Mutating a minibinder against a Microcystis Crp/Fnr family regulator

The target is a Crp/Fnr family transcriptional regulator from Microcystis.

Target sequence: MREPLVTRLFQPRDPLPSRLDALWLINRGVVKVMTWDEEGEIVILGYWGENDVVGRPLSQIQPYEMQCCTSVEATCLPLERGSSLSSALCRHVQQTEHWLCSLRRDRPRLRFLKTLIQLSQKFGRPAETGQRIDIRFTHRELAEMVGMTRVSITRLINEFEQQGLISRAGGHIIVLPSADTQFHPY

Starting minibinder: GPEYLLVRFEGKKFVVAREDGEVSLLPPKKPSEEVKPSDINASPADLSKYSKEDVAAIEKVLEYVKKQ

Co-folded model of the target and the binder:
């Protein structure tokens, strides 16, 4: 006998409730997961979207908050709901590992460019000139995401635009095809 | 204000309103239509129009949501 699966609707900036025995499957929208240090500085643990899972059972970090970046539709899934979660859990680990490697290996400019490319692949839609990141990230949010200052993010965005690696329209960043081919990762 | 939940149970979808510990089922739109947030403003469903099997499922859903 299977228990009901409950899907809830959330507004931007709403927290997802934390449960020790359940995860949230994101059906639509974007959720950021964050913690903060003793001085209140935000550390982003990840950004998660359609078909991803998030939740308290995935982390031992405190404090721990899941906040909606957009309107969100998410389904509460008890942990004992079996194999349907294995693919999403694998992707969660894979994304976390890519993030960790980039933070440790990449110089700041390359780290930010790679992050924009990854956001366009994960949250992007085709546009006339490239891949539009469908979320309006503030420069502060991007700074928190990549561990840089807001001033550095603003400078790099202007440089990337001048170099034809990105463009901007209506508060959205569009990643242009040259971003992948302009830089050789060493 | 009231909270609206989409519940999947036994292969069916239900929209449930919850406010101050009270729960009620909202009626579905046309059979082929997707349930959307805009459905939230509908009047509560008339359970006398459902089969005995459907009412049993609905009552389990309402009880579950009330206990959440």
């Amino acid at each position: 006998m299977r228990e009901p699966l409950v899907t809830r609707l959330f507004q931007p900036r709403d927290p997802l409730p934390s449960r020790l025995d359940a995860l949230w499957l994101i059906n639509r929208g974007v959720v950021k997961v964050m913690t903060w240090d003793e001085e209140g500085e935000i550390v982003i643990l990840g950004y998660w979207g359609e078909n991803d899972v998030v939740g308290r059972p995935l982390s031992q970090i405190q404090p721990y908050e899941m906040q909606c970046c957009t309107s969100v539709e998410a389904t509460c899934l008890p942990l004992e709901r079996g194999s349907s979660l294995s693919s999403a859990l694998c992707r969660h680990v894979q994304q976390t590992e890519h993030w960790l490697c980039s933070l440790r290996r990449d110089r700041p400019r390359l780290r930010f460019l790679k992050t924009l490319i990854q956001l366009s692949q994960k949250f992007g839609r085709p546009a006339e000139t490239g891949q539009r990141i469908d979320i309006r990230f503030t420069h502060r949010e991007l700074a928190e995401m990549v561990g840089m200052t807001r001033v550095s993010i603003t400078r790099l965005i202007n440089e990337f635009e001048q170099q034809g690696l990105i463009s901007r329209a209506g508060g959205h960043i569009i990643v242009l095809p040259s971003a992948d081919t302009q830089f050789h990762p060493y | 204000g009231p909270e609206y939940l989409l519940v999947r149970f036994e292969g069916k979808k239900f929209v449930v309103a919850r406010e101050d510990g009270e729960v009620s089922l909202l009626p579905p739109k046309k059979p082929s239509e997707e349930v959307k947030p805009s459905d939230i403003n509908a009047s509560p469903a008339d359970l006398s129009k459902y089969s005995k099997e459907d009412v049993a499922a609905i009552e389990k859903v309402l009880e579950y949501v009330k206990k959440q």

All structures and binding outcomes described here are computed predictions, not measurements.

Design 1 applies Glu3Gln/Arg8Tyr/Pro37Arg to the starting binder, our initial baseline. On the binder's first strand, Glu3 forms a salt bridge with target Arg8, and Arg8 pairs its backbone with target Leu5. Pro37, in the first helix, rests against target Leu9. In this variant, the predicted bond with the target is weaker than in the baseline. No reliable pose emerges, so the loss of the salt bridge is only one possible cause.

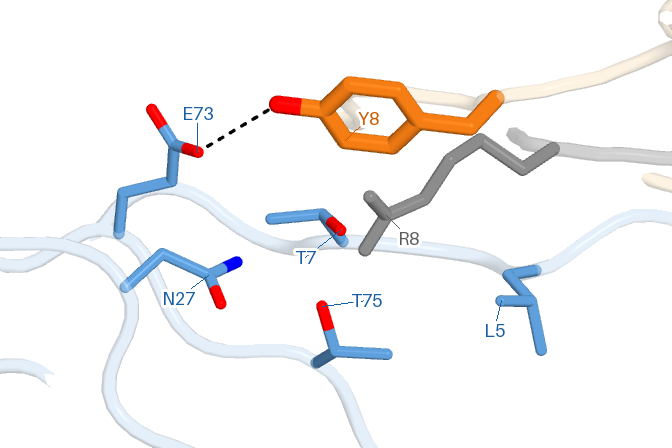
Arg8Tyr near target Leu5, Thr7 and Glu73, with the old side chain in gray, the new one in orange and target residues in blue. Here and below, any dashes link polar atoms that lie close in one sampled model; the text follows the consensus of the predictions, so the two can differ.

Design 2 makes Glu3Asp/Leu6Phe/Phe9Trp/Tyr64Glu. Besides shortening the salt-bridging Glu3, it changes Leu6, whose backbone pairs with target Thr7, and Phe9, which lies against target Pro4. Tyr64, in the second helix, covers target Glu3, Pro4 and Val6. Applied to the baseline, these mutations strongly disfavor binding in the model. The new contacts cannot be placed, but a glutamate near target Glu3 plausibly trades packing for repulsion.

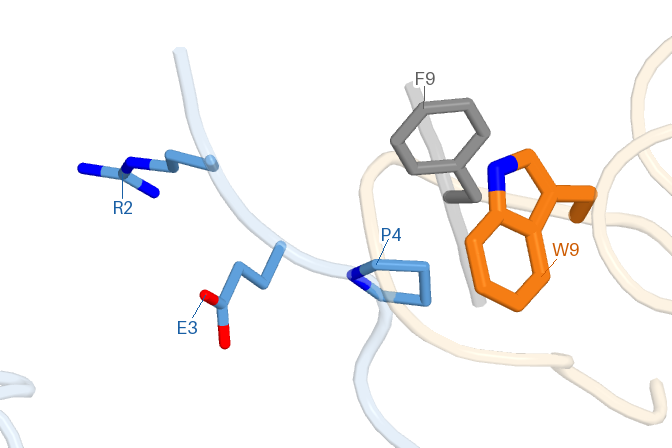
Phe9Trp, overlaid on the baseline pose, with target Arg2, Glu3 and Pro4.

Design 3, Pro37Ala/Tyr64Leu, replaces the proline beside target Leu9 and the tyrosine over target Glu3, Pro4 and Val6. This binder is predicted to be a weaker hit than the baseline. Its pose is uncertain, though both new side chains are smaller and may cover less of the target's nonpolar surface.

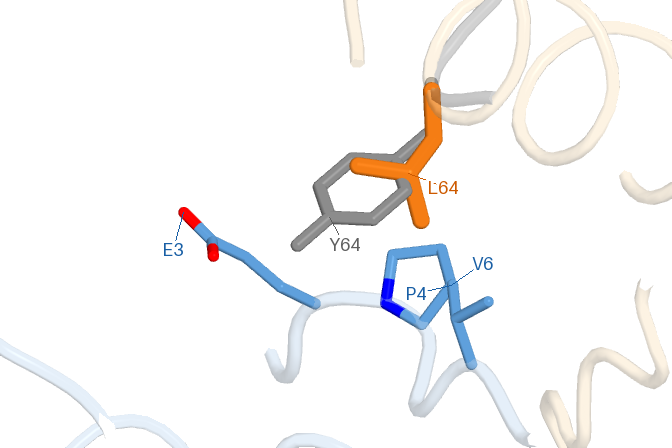
Tyr64Leu, overlaid on the baseline pose, with target Glu3, Pro4 and Val6.

Design 4, Glu3Asp/Tyr64Trp/Gln68Leu, alters the salt-bridging glutamate, the same tyrosine and the terminal Gln68, which grazes target Arg19. Engineered into the baseline, the mutations loosen predicted binding. There is no dependable pose to inspect. Aspartate may reach target Arg8 less easily, and tryptophan may be too broad for the tyrosine's place.

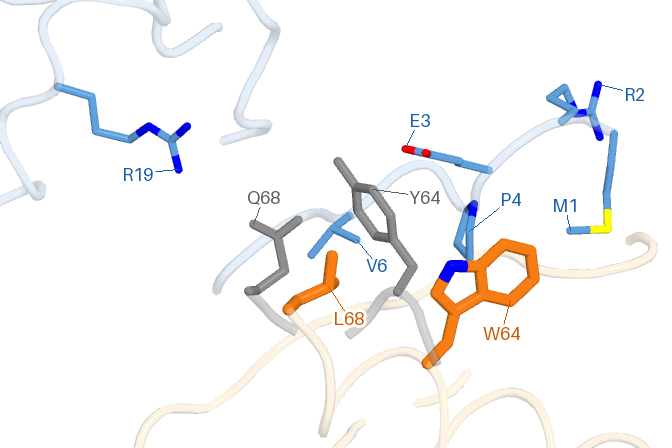
Tyr64Trp/Gln68Leu with target Glu3, Pro4, Val6 and Arg19.

Design 5, Glu3Asp/Leu6Gln/Val7Met/Gln68Tyr, revisits binder positions 3 and 68 and changes the middle of the first strand, where Leu6 pairs with target Thr7 and Val7 meets target Val6. Set against the baseline, its computed binding is far inferior. The model settles on no clear pose. Backbone hydrogen bonds need a well-ordered strand, and removing the strand-favoring valine and its nonpolar neighbor may unsettle this one.

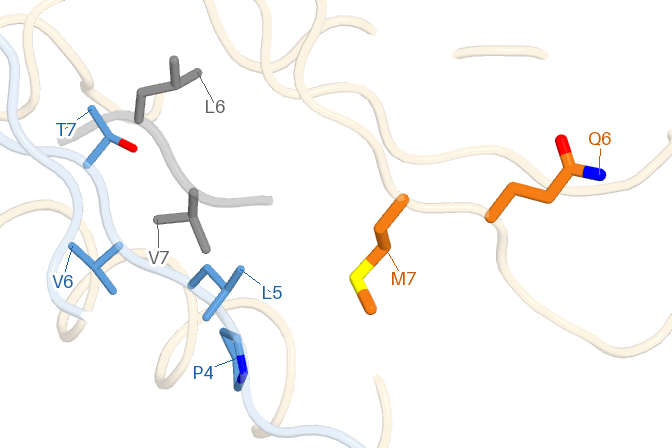
Leu6Gln/Val7Met, overlaid on the baseline pose, with target Pro4, Leu5, Val6 and Thr7.

Design 6, Ser32Asn/Ala56Glu, changes a loop residue and a second-helix residue, neither in lasting contact with the target. In this variant, the modelled bond is stronger than in the baseline. The new side chains also stay off the target, but binder Phe9 now meets target Met1, and binder Tyr64 hydrogen-bonds to target Glu3. The benefit is presumably indirect and cannot be assigned to either mutation. Both enter the baseline.

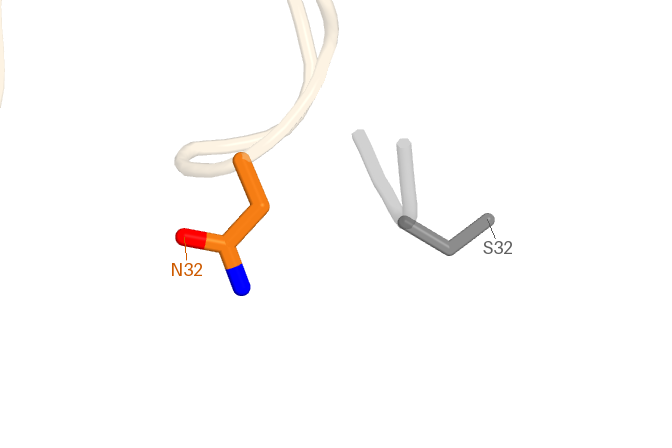
Ser32Asn, with no target residue close enough to draw.

Design 7 introduces Glu10Ile/Arg18Glu/Tyr64Arg. Loop residue Glu10 brushes target Met1, Arg18 on the second strand sits near the like-charged target Arg8, and Tyr64 provides its packing and newly gained hydrogen bond. Applied to the baseline, the combination is predicted to disfavor binding sharply. No trustworthy pose results. Reversing the charge at position 18 looks sensible, but any benefit may be outweighed by losing the tyrosine ring.

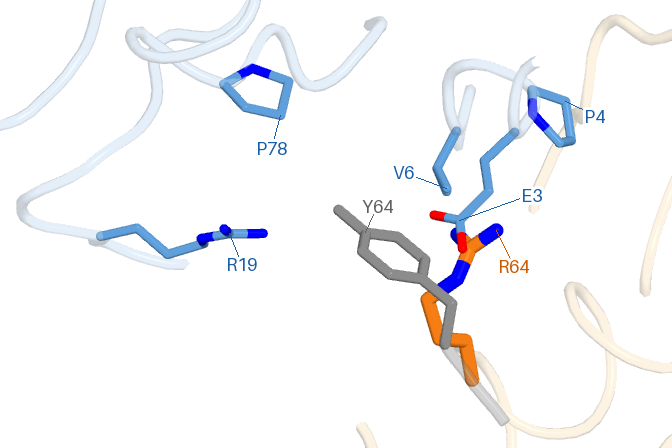
Tyr64Arg with target Glu3, Pro4, Val6, Arg19 and Pro78.

Design 8, Ala17Lys/Glu22Lys/Lys29Tyr/Ile40Met, changes the second strand, third strand, a loop and the first helix, respectively. None of the old residues touches the target consistently. This binder is a stronger predicted hit than the baseline. The pose shifts, and Met40 reaches target Leu9 and Gln11. Binder Tyr4 now pairs its backbone with target Leu9, binder Leu6 leans on that leucine, and binder Glu3 lies along target Arg8. Binder Arg18 no longer crowds that positive charge, though Tyr64 loses its hydrogen bond. Extended strand pairing and better burial of target Leu9 probably explain the gain, but no mutation is tested alone. All four carry forward.

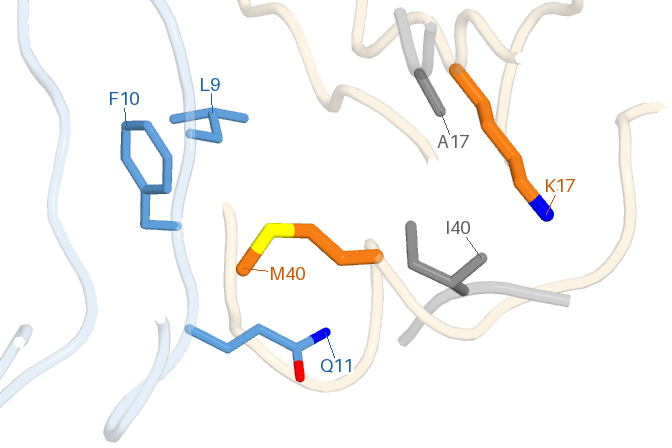
Ala17Lys/Ile40Met with target Leu9, Phe10 and Gln11.

Design 9 makes Phe9Tyr/Val15Ile/Glu59Lys/Tyr64His. Phe9 and Tyr64 both meet target Pro4, Val15 on the second strand touches target Leu9, and Glu59 in the second helix has no regular partner. Set against the baseline, its computed binding is about the same, and the baseline stays. Tyr9 and Ile15 keep the old contacts, while His64 retains only target Pro4. Similar shapes seem tolerated here, although gains and losses could be cancelling.

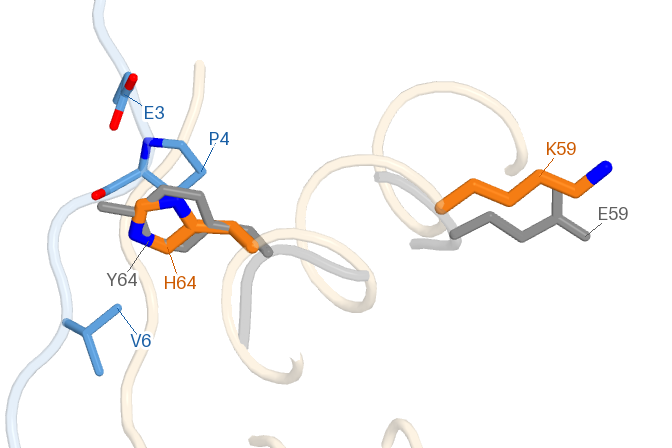
Glu59Lys/Tyr64His with target Glu3, Pro4 and Val6.

Design 10, Val15Ile/Lys30Pro/Ala57Leu, again changes the valine against target Leu9, now with a loop residue and a second-helix residue that lie off the interface. In this variant, the bond with the target is expected to be stronger than in the baseline. Ile15 still meets target Leu9, and the other two gain no stable contact, so the contacts alone do not explain the result. Isoleucine might fill the space better, or proline might stiffen the loop. All three mutations join the baseline.

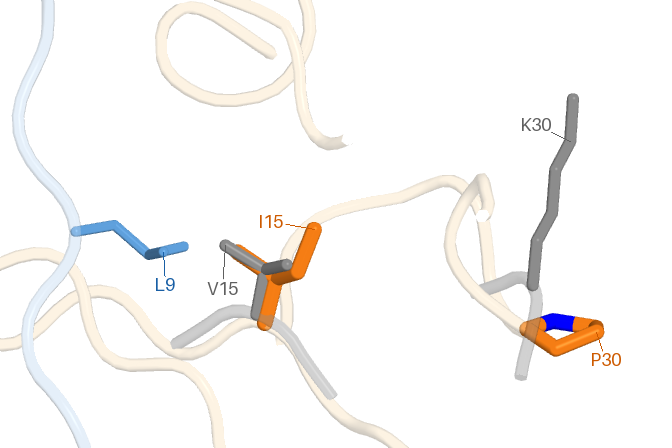
Val15Ile/Lys30Pro with target Leu9.

Design 11, Pro28Lys/Tyr29Lys/Asn41Ser, replaces two loop residues without stable target contacts and the first helix's Asn41, which skims target Gln11. Applied to the baseline, these changes heavily disfavor modelled binding. None of the new residues engages the target. Binder Leu6 loses its contact with target Leu9 and an additional hydrogen bond from its backbone to target Thr7, although the two backbones stay paired. Binder Glu3 stops packing against target Arg8, and binder Arg18 approaches that charge again. The altered loop may be disturbing how the whole binder sits.

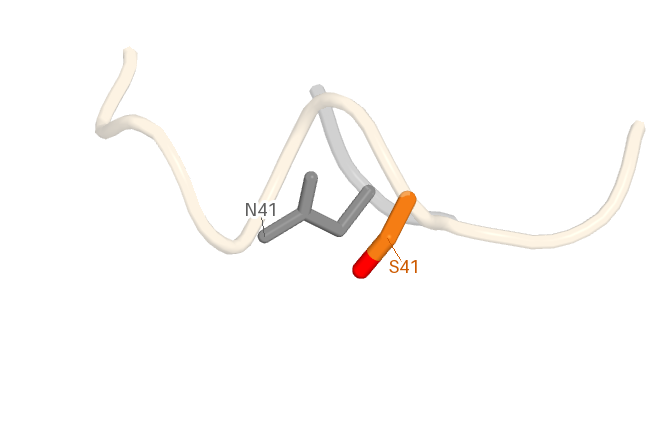
Asn41Ser, with no target residue near enough to appear.

Design 12, Tyr4Leu/Ala42Gly/Ala45Lys/Asp46Ser, changes the first-strand tyrosine paired with target Leu9 and three loop residues off the interface. Engineered into the baseline, the mutations greatly loosen predicted binding. Leu4 keeps the backbone pairing, but binder Leu6 and Met40 both come away from target Leu9, and the additional bond to target Thr7 disappears. A more flexible loop after the first helix could be responsible, as could the loss of the tyrosine.

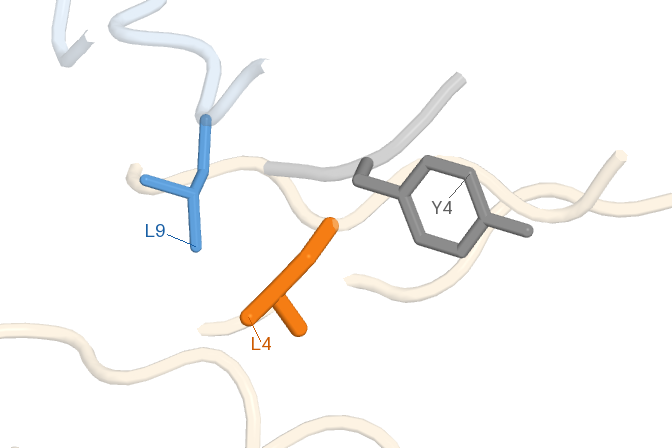
Tyr4Leu with target Leu9.

Design 13, Tyr4His/Phe9Met, replaces the same tyrosine and the phenylalanine, which in this baseline lies against target Glu3 and Pro4. The model rates this binder a weaker hit than the baseline. His4 both pairs with and touches target Leu9, and the first helix gains contacts with target Phe10, Gln11 and Pro12. However, Met9 keeps only target Pro4, binder Tyr64 leaves target Val6, and the additional bond to target Thr7 is lost. Gains at one end of the interface apparently fail to repay losses along the rest.

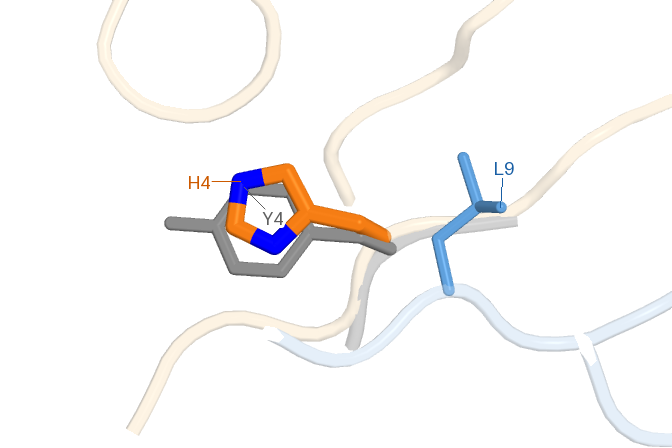
Tyr4His with target Leu9.

Design 14, Tyr4Leu/Leu6Met/Met40Tyr, changes three residues around target Leu9. Leu6 also bonds to target Thr7, and Met40 also touches target Gln11. Set against the baseline, the variant's computed binding is inferior. The backbones remain paired and Met6 still meets target Leu9, but the additional bond to target Thr7 goes. Tyr40 keeps target Gln11 and exchanges target Leu9 for a hydrogen bond to target Asp14, while binder Glu34 reaches target Ser71. These polar contacts may be worth less than covering the leucine.

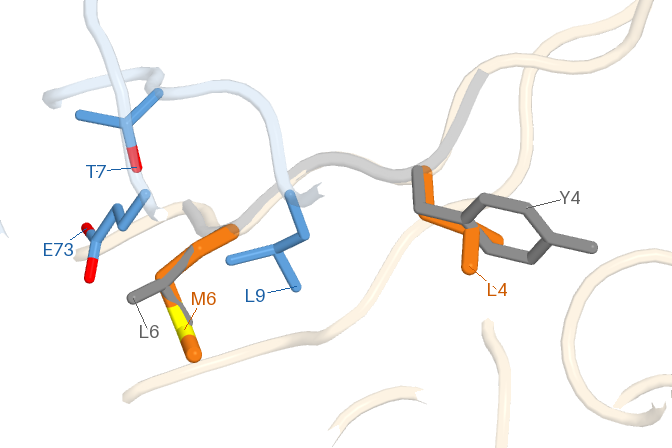
Tyr4Leu/Leu6Met with target Thr7, Leu9 and Glu73.

Design 15, Pro30Lys/Glu56Ala, restores the starting residues at two positions that have no lasting target contact. In this variant, the predicted bond is weaker than in the baseline. Both positions remain off the target, while binder Asn41 gains a hydrogen bond to target Gln11 and binder Leu6 loses its additional one to target Thr7. This suggests that Pro30, Glu56 or both help from a distance.

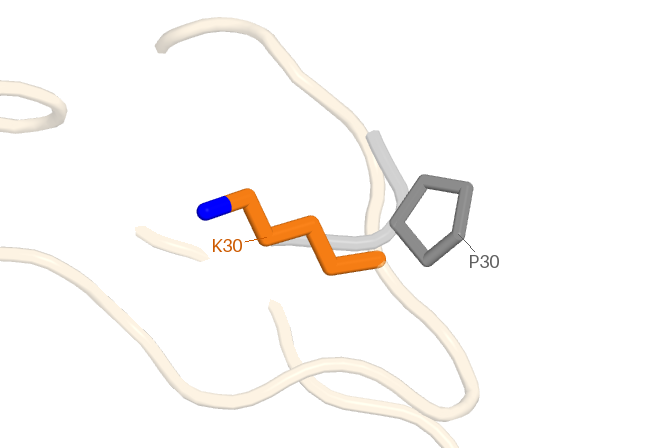
Pro30Lys, with no target residue within drawing range.

Design 16, Pro28Leu/Asn32Ser/Glu59Lys/Tyr64His, changes three residues off the interface along with the tyrosine resting on target Pro4 and Val6. Applied to the baseline, the set strongly disfavors computed binding. His64 touches target Glu3 and Pro4 but misses Val6, binder Val7 picks up target Pro4, and the additional bond to target Thr7 is again absent. Because Glu59Lys/Tyr64His was tolerated within design 9, suspicion falls on the loop mutations, though the different backgrounds leave this uncertain.

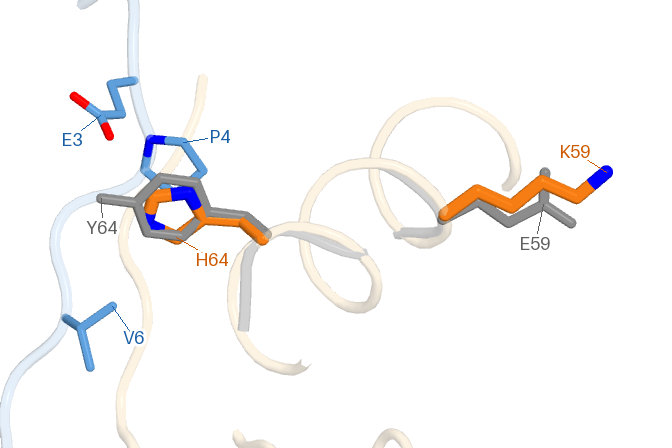
Glu59Lys/Tyr64His with target Glu3, Pro4 and Val6.

The best binder overall is design 10, which carries Val15Ile/Ala17Lys/Glu22Lys/Lys29Tyr/Lys30Pro/Ser32Asn/Ile40Met/Ala56Glu/Ala57Leu. It is predicted to bind far better than the starting binder, and its interface is modelled with confidence.

Final sequence: GPEYLLVRFEGKKFIVKREDGKVSLLPPYPPNEEVKPSDMNASPADLSKYSKEDVELIEKVLEYVKKQ

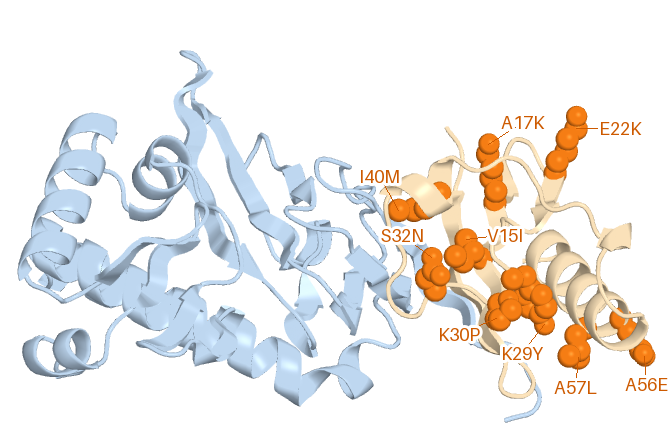
The whole final complex, with the target in pale blue, the binder in pale orange and side chains that differ from the start as orange spheres.

For this target, the predictions favor a binder that lays a strand alongside the target's own, with the backbones of binder Tyr4, Leu6 and Arg8 pairing with target Leu9, Thr7 and Leu5, respectively. Complementary charges flank this pairing: binder Glu3 meets target Arg8, and binder Arg8 meets target Glu73. Every design that shortens or neutralizes the binder's Glu3 fares worse, though always alongside other mutations.

The predictions also favor nonpolar cover for two patches. Target Pro4 and Val6 are covered by the aliphatic Leu5 and Val7 and the aromatic Phe9 and Tyr64 of the binder, with tyrosine at 9 and histidine at 64 tolerated in one combination. Target Leu9 is surrounded by binder Leu6, Ile15, Val35 and the long, flexible Met40, while binder Pro37 and Met40 hold target Gln11 next to it.

The changes to avoid, judging from combined mutations, are charged residues at binder position 64, replacements for Tyr4 or Leu6, and anything that uncovers target Leu9 or costs the additional hydrogen bond to target Thr7. Residues off the interface also deserve care, since the predictions favor keeping the binder's loop with Pro28, Tyr29, Pro30 and Asn32, even though none of these steadily touches the target.